Researcher: The binder covers a surface of RraB, the bacterial inhibitor of ribonuclease E, made of several strands, a neighbouring helix and nearby loops.

The target sequence is MTQTLNRLRKLQITDDEELKLEYFFYTNTQNKAAQLAAEMEKLHYTVKHGVSAGDKNLFIVTGWTTRMKMSDEIVRKWTNKMCETGYIFDCEFDGWETNPDQDDSE

The starting 75-residue minibinder is MRKFEKDENDELIAEYFSEEYGYRVELYRNKDTGAIGVLIYDPKGNLVSEIEMFSVVRNYYDFAARLIEEARRRQ

Modelled complex:
């Protein structure tokens, strides 16, 4: 978690930079994935769900957050919220990724 | 977008091949920076994408599938 932010800073991504994070959840039924997807929409995140490309017995829920600051505190709190939300819907939060050169024209 | 320039610190961590589209992705992790390097090849074997990213996922297959979809859209 924090290690990835340290790596961003080594590449001169400051904690004031706002980025969207692509998030990933997995679960074992389509219904659980759909319920979590609805919760992600309430947060104004983009979301899609379906069968995992890597394991046909798993369902993925994935999308992009709204823009958020890349401070350690904000990302840590967000990660905890994602884990907690995943727990509520029986969906495992697998992690996130980002591209530091996101388009600002949204 | 940051261009991935593979060096001696980049270790291959994953390969993904899309049977539907014929694209292939190689994912590398840099031992020094921890950054993820992405190489994407089209069905003819041409290198069509060289991206540096940051990722903390444990399951990279769906991540790689998304990257292929993006590369196809840019074609």
């Amino acid at each position: 978690m924090t290690q990835t932010l340290n790596r961003l800073r080594k590449l001169q991504i400051t904690d004031d930079e706002e980025l969207k994070l692509e998030y990933f959840f997995y679960t074992n039924t389509q219904n659980k994935a759909a319920q979590l997807a609805a919760e992600m929409e309430k947060l104004h995140y983009t979301v899609k769900h379906g069968v995992s490309a890597g394991d046909k017995n798993l369902f993925i829920v994935t999308g992009w957050t709204t823009r958020m600051k890349m401070s350690d505190e904000i990302v840590r709190k967000w990660t905890n919220k994602m884990c907690e939300t995943g727990y509520i819907f029986d969906c495992e939060f697998d992690g996130w990724e980002t591209n530091p050169d996101q388009d600002d024209s949204e | 977008m940051r261009k991935f320039e593979k060096d001696e610190n980049d270790e291959l961590i994953a390969e993904y091949f899309s049977e539907e589209y014929g694209y292939r992705v190689e994912l590398y992790r840099n031992k020094d920076t921890g950054a993820i390097g992405v190489l994407i090849y089209d069905p003819k074997g041409n290198l069509v994408s060289e991206i540096e990213m940051f990722s903390v996922v444990r399951n990279y297959y769906d991540f790689a599938a998304r990257l292929i979809e993006e590369a196809r859209r840019r074609q």

How do they meet?

Modeller: All structures and binding changes here are computed, not measured. The binder's fourth strand pairs with the target's backbone at Trp96 and Thr98. The following loop and helix lie across target Phe24 and Tyr26, near the acidic Glu22, Asp94 and Glu97.

Researcher: Binder Ser55 rests against target Glu97, while binder Glu69 has no steady contact. How does binding shift, if at all, with Ser55→Asp plus Glu69→Gln?

Modeller: It shifts downward in the prediction, and the binder has no reliable placement. Aspartate may be repelled by Glu97, though the two mutations can't be separated.

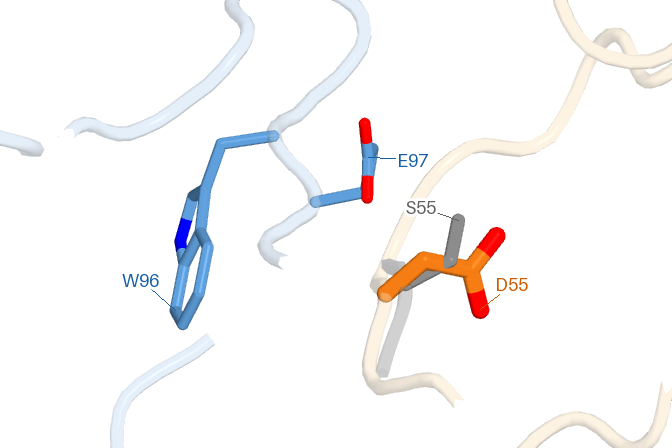
Ser55→Asp beside target Trp96 and Glu97, with the old side chain gray, the new one orange and target residues blue. Throughout, dashed lines are the polar contacts of just the one model drawn; only those that persist from model to model count as bonds in the text.

Researcher: Binder Arg58 forms a salt bridge with target Glu92 and a backbone hydrogen bond to Asp94. What does Arg58→His do to the strength of the complex?

Modeller: Nothing notable is predicted. Histidine loses the bridge but keeps the backbone bond and adds one to Asp94's backbone, perhaps compensating.

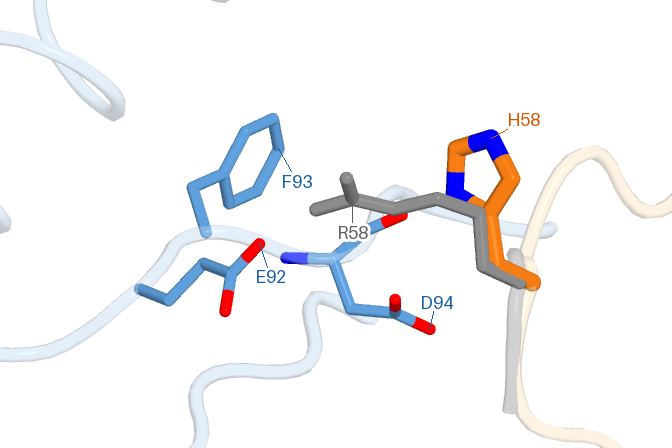
Arg58→His near target Glu92 and Asp94.

Researcher: Is Arg58→Ile, replacing that same bridging arginine, expected to increase affinity?

Modeller: No, no change is expected. Only the backbone bond to target Asp94 remains, so the salt bridge seems dispensable.

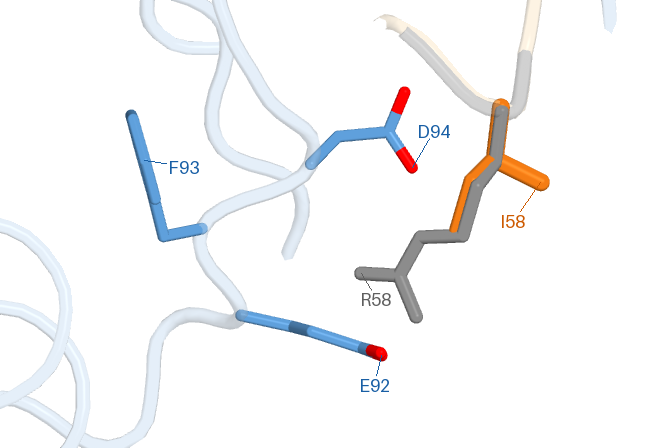
Arg58→Ile near target Glu92 and Asp94.

Researcher: Binder Val57 sits against target Phe24, Gly95 and Trp96, and binder Tyr16 has no lasting contact. Does Tyr16→His with Val57→Asp tighten or loosen the modelled complex?

Modeller: It loosens it, leaving no dependable pose. Burying a charge against aromatic rings is probably costly, but the Tyr16 mutation could contribute.

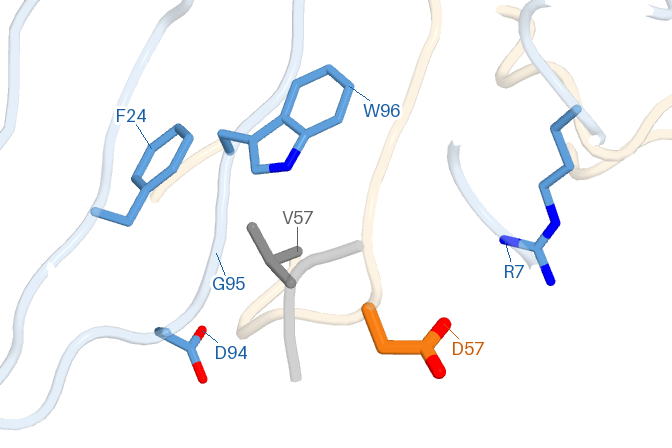
Val57→Asp among target Phe24, Gly95 and Trp96.

Researcher: Binder Arg2 touches target Leu11 and hydrogen-bonds to its backbone, while its own backbone bonds to Asp101. What's the binding outcome of Arg2→Val?

Modeller: No meaningful predicted shift. Valine touches Leu11 and Pro100 and keeps the Asp101 bond, so the lost bond to Leu11 appears unimportant.

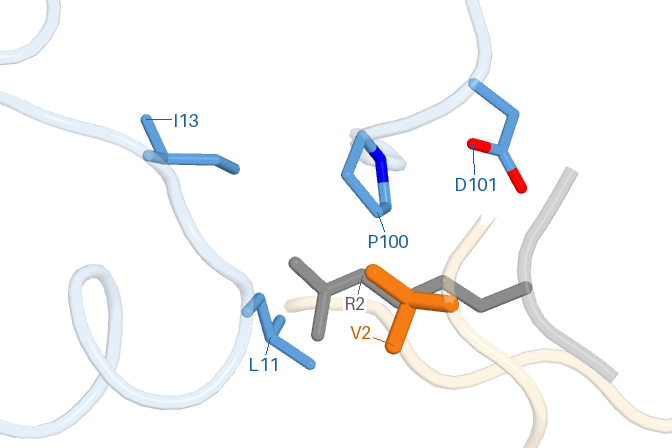
Arg2→Val near target Leu11, Pro100 and Asp101.

Researcher: Does binding shift with Glu69→Val, at that binder helix position lacking a steady contact?

Modeller: It doesn't shift in the model. Valine finds no lasting partner either, which suggests the position lies outside the interface.

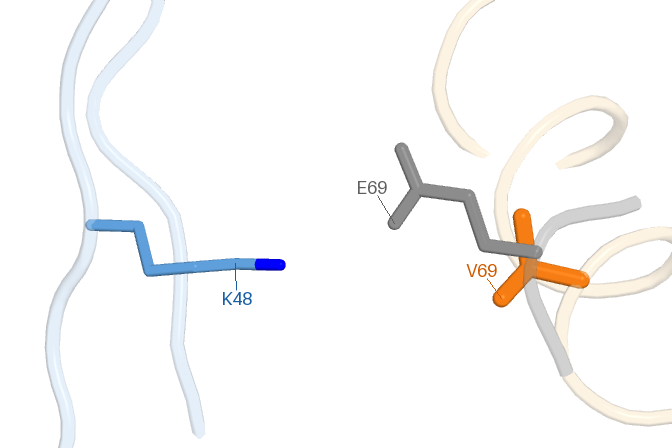
Glu69→Val with target Lys48.

Researcher: Binder Phe54 nestles against target Thr4, Arg7, Leu8, Leu11 and Pro100, and pairs with Thr98's backbone. What does Phe54→His do to the complex's strength?

Modeller: Nothing notable, by prediction. Histidine trades that packing for target Trp96 and retains the pairing. The backbone bond may matter more than the ring's hydrophobic contacts.

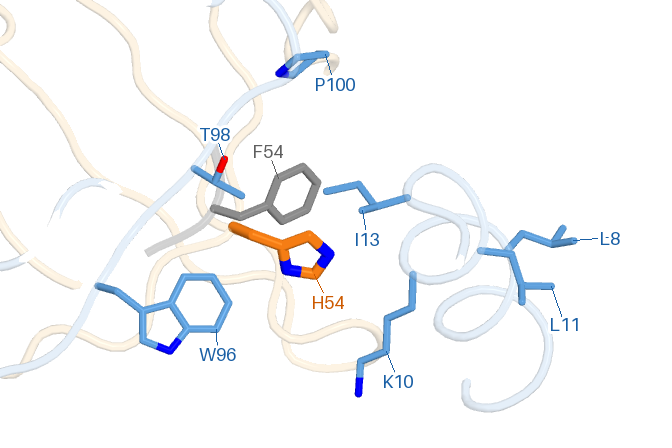
Phe54→His near target Leu11, Trp96 and Thr98.

Researcher: Binder Arg66 makes salt bridges with target Glu22 and Glu97. Is Arg66→Leu, together with Val57→Ile on the Phe24 patch, expected to raise affinity?

Modeller: No, it is expected to stay about level. Isoleucine keeps valine's partners, and Leu66 reaches target Phe24. New packing may offset the lost bridges, although neither mutation is isolated.

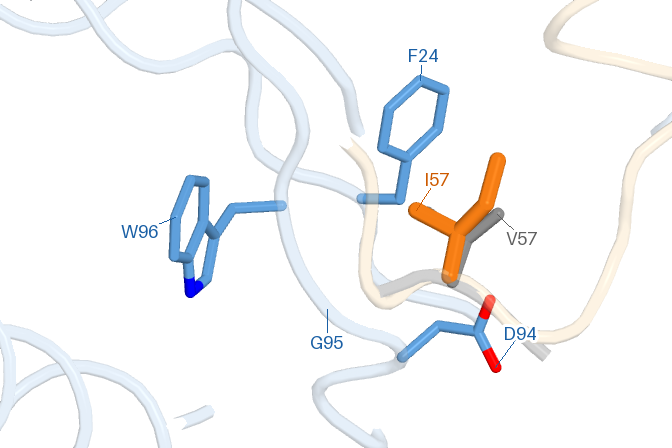
Val57→Ile among target Phe24, Gly95 and Trp96.

Researcher: In the model, does Val57→Pro tighten or loosen the complex at target Phe24, Gly95 and Trp96?

Modeller: It loosens the modelled complex, and the docking becomes uncertain. Proline restricts the backbone, plausibly distorting a loop whose neighbouring residues hydrogen-bond to the target.

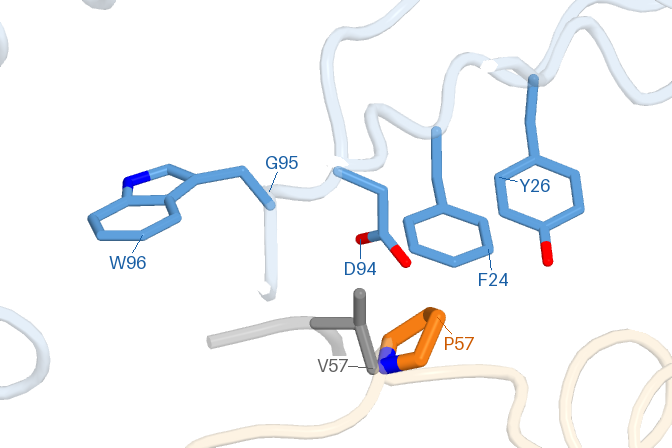
Val57→Pro near target Phe24, Tyr26 and Trp96.

Researcher: What's the outcome of Arg2→Tyr, replacing the arginine that bonds to target Leu11 and Asp101?

Modeller: No meaningful shift in predicted binding. Tyrosine lies against Leu11, Pro100 and Asp101 without either hydrogen bond. This position seems permissive.

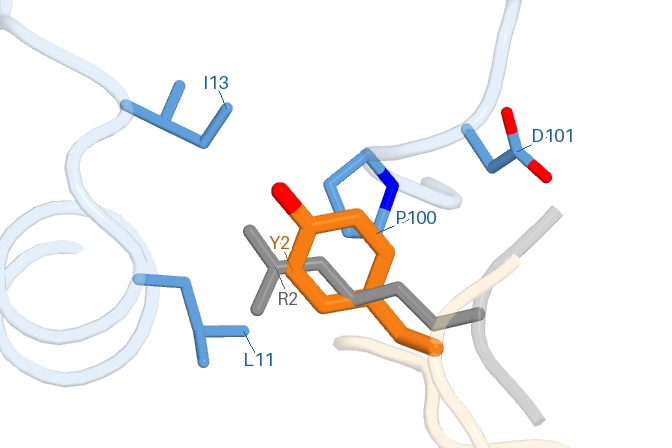
Arg2→Tyr near target Leu11, Pro100 and Asp101.

Researcher: Binder Gly34 only grazes target Arg7. How does binding shift with Gly34→Tyr?

Modeller: The computed binding doesn't shift. Tyrosine settles against Arg7, and binder Asp32 and Ala35 reach target Lys10 and Leu11. Extra contact with this helix apparently adds little.

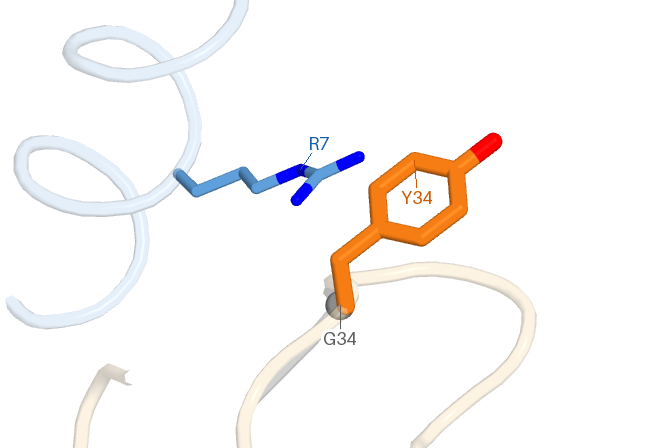
Gly34→Tyr beside target Arg7.

Researcher: Binder Phe63 leans on target Phe24 and Glu97. What does Phe63→Trp do to the strength of the complex?

Modeller: Nothing notable is expected. The larger ring has the same partners, so its added area seems to go unused.

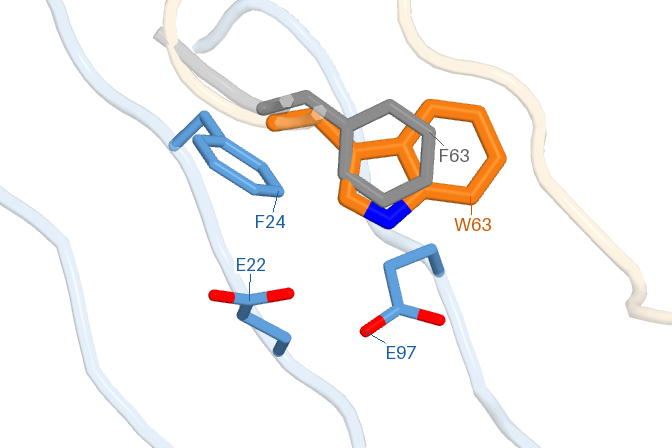
Phe63→Trp near target Glu22, Phe24 and Glu97.

Researcher: Is Val57→Leu, again against target Phe24, Gly95 and Trp96, expected to increase affinity?

Modeller: Yes, an increase is expected, making this the best design so far. The partners are unchanged, but leucine branches farther from the backbone than valine or isoleucine and may fit the patch more snugly.

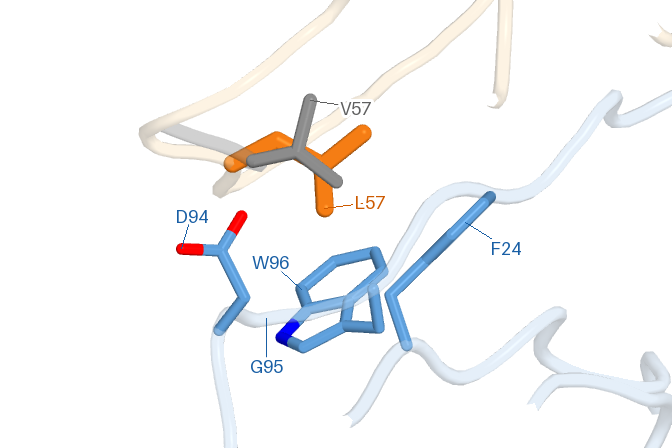
Val57→Leu among target Phe24, Gly95 and Trp96.

Researcher: With Leu57 kept, does Phe63→Leu tighten or loosen the complex where the ring meets target Phe24 and Glu97?

Modeller: It tightens the modelled complex greatly, and becomes the best design so far. Leucine touches the same two residues, so the contacts don't explain the gain. A flexible, non-aromatic side chain may be easier to accommodate.

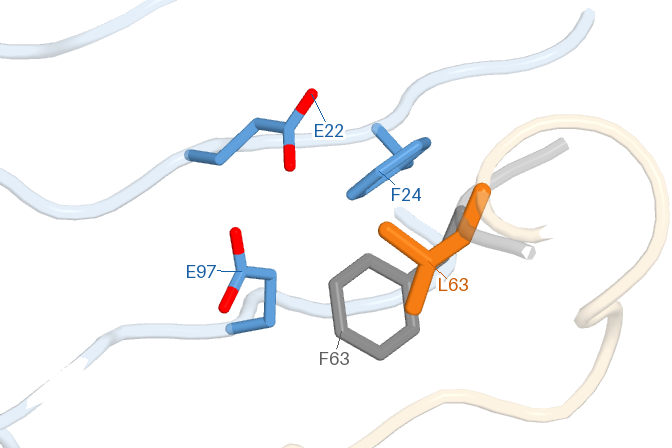
Phe63→Leu near target Glu22, Phe24 and Glu97.

Researcher: In this design with both leucines, binder Ser55 touches target Glu97 and hydrogen-bonds to Trp96's backbone. What's the binding outcome of Ser55→Tyr?

Modeller: A large predicted reduction. Tyrosine still touches Glu97, but the Trp96 bond goes, as does binder Asn59's hydrogen bond to target Tyr26. The bulky ring probably pushes the surfaces out of alignment.

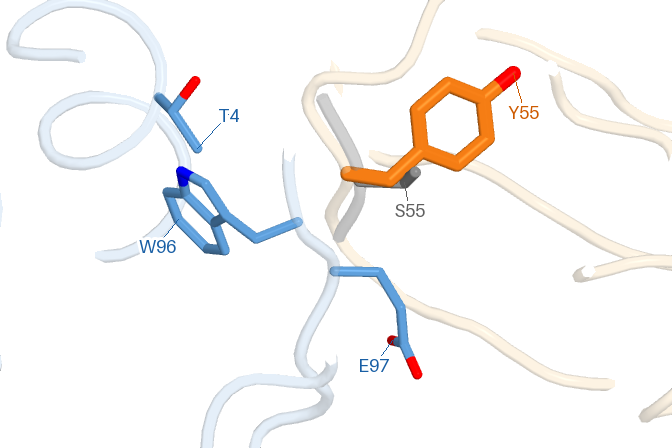
Ser55→Tyr near target Thr4, Trp96 and Glu97.

Researcher: Binder Leu57 now touches target Asp94 as well as Phe24, Gly95 and Trp96, and binder Leu63 meets Phe24 and Glu97. How does binding shift with Leu57→Ile plus Leu63→Arg?

Modeller: It doesn't shift appreciably in the prediction, so both leucines stay. Isoleucine loses Asp94, and arginine exchanges packing for a salt bridge with Glu97. The effects may cancel, but position 63 apparently needn't be hydrophobic.

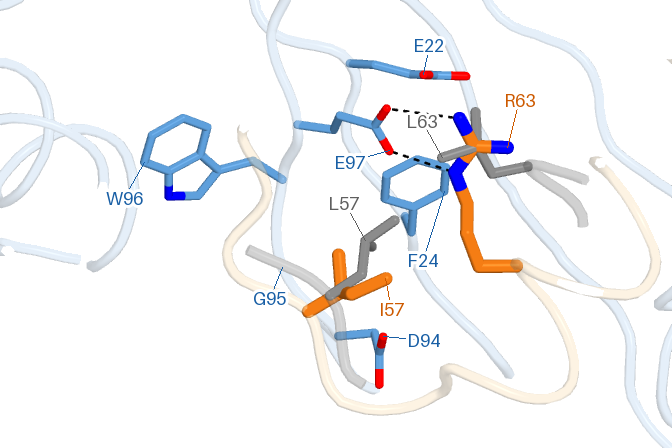
Leu57→Ile and Leu63→Arg near target Phe24, Asp94 and Glu97.

Researcher: Binder Met53 lies against target Glu97. What does Met53→Lys, with Leu57→Asp on the aromatic patch, do to the complex's strength?

Modeller: It is predicted to weaken it severely, with no trustworthy pose. Both designs carrying Asp57 lose ground, which points to that charge, though each includes a second mutation.

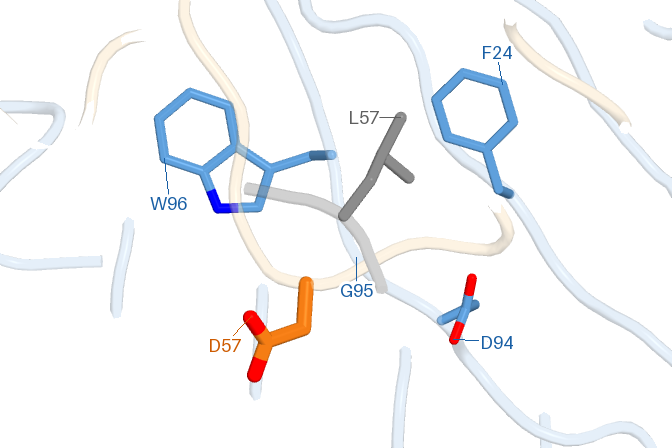
Leu57→Asp among target Phe24, Asp94 and Trp96.

Researcher: In the best design so far, binder Phe54 touches target Leu11 and Pro100 and pairs with Thr98. Is Phe54→Trp expected to increase affinity?

Modeller: No, no change is expected. Tryptophan contacts target Arg7, Leu8, Leu11 and Trp96, and the pairing holds. As with histidine, the choice of ring seems secondary.

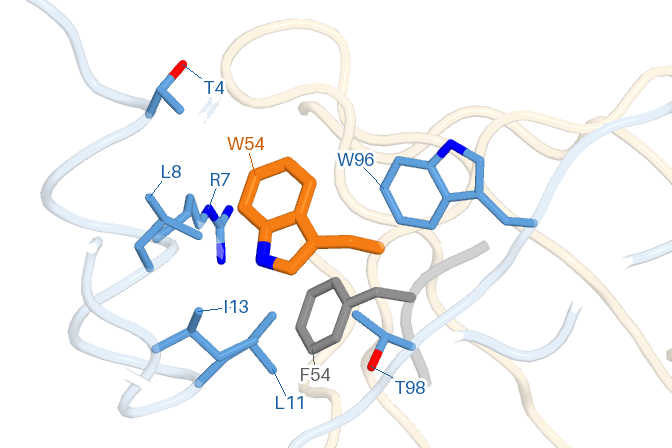
Phe54→Trp near target Arg7, Leu11 and Trp96.

Researcher: Binder Glu52 just brushes target Asn99. Binder Arg58 now forms salt bridges with target Glu92 and Asp94, alongside its backbone bond. Does Glu52→Val with Arg58→His tighten or loosen the complex?

Modeller: It tightens the modelled complex, and both mutations are kept. Valine only skims target Leu11, Asn99 and Pro100, while histidine rests on Asp94 and hydrogen-bonds to its side chain and backbone. That fit may help, as may removing a negative charge near an acidic surface. Histidine alone was neutral in the starting binder, so neither mutation can take sole credit.

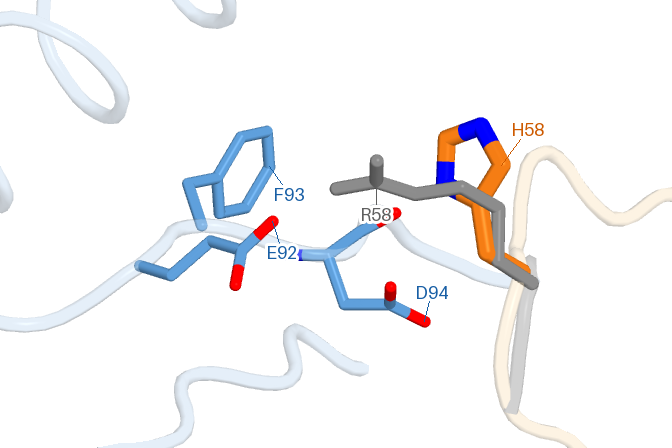
Arg58→His near target Glu92, Phe93 and Asp94.

Researcher: Which design is best overall?

Modeller: That one, combining Glu52→Val, Val57→Leu, Arg58→His and Phe63→Leu. It is predicted to bind far better than the start, with a confidently modelled interface.

Its sequence is MRKFEKDENDELIAEYFSEEYGYRVELYRNKDTGAIGVLIYDPKGNLVSEIVMFSVLHNYYDLAARLIEEARRRQ

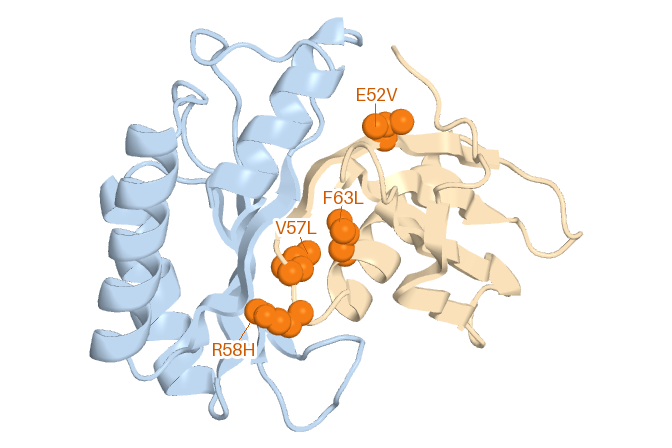
The final complex, with the target pale blue, the binder pale orange and the changed side chains as orange spheres.

Researcher: What does this target want from a binder?

Modeller: The predictions favor backbone pairing from binder positions 54 and 56 to target Thr98 and Trp96, with a small serine between them. They favor leucine at binder 57 against target Phe24, Gly95 and Trp96, and leucine over aromatic rings at 63, where arginine is also tolerated alongside Ile57.

Binder 58 and 59 hold target Asp94 through their backbones, and His58 is favored together with Val52. Binder Asn59 and Asp62 hydrogen-bond to target Tyr26, but neither is varied, so their value is untested. Binder positions 2, 34 and 69 accept the substitutions tried, and the salt bridges from 58 and 66 look replaceable.

The predictions argue against tyrosine at binder 55 and proline at 57, and, less certainly, against aspartate at either. On this surface, they favor a close fit along the strand and its adjoining aromatic patch over added bulk.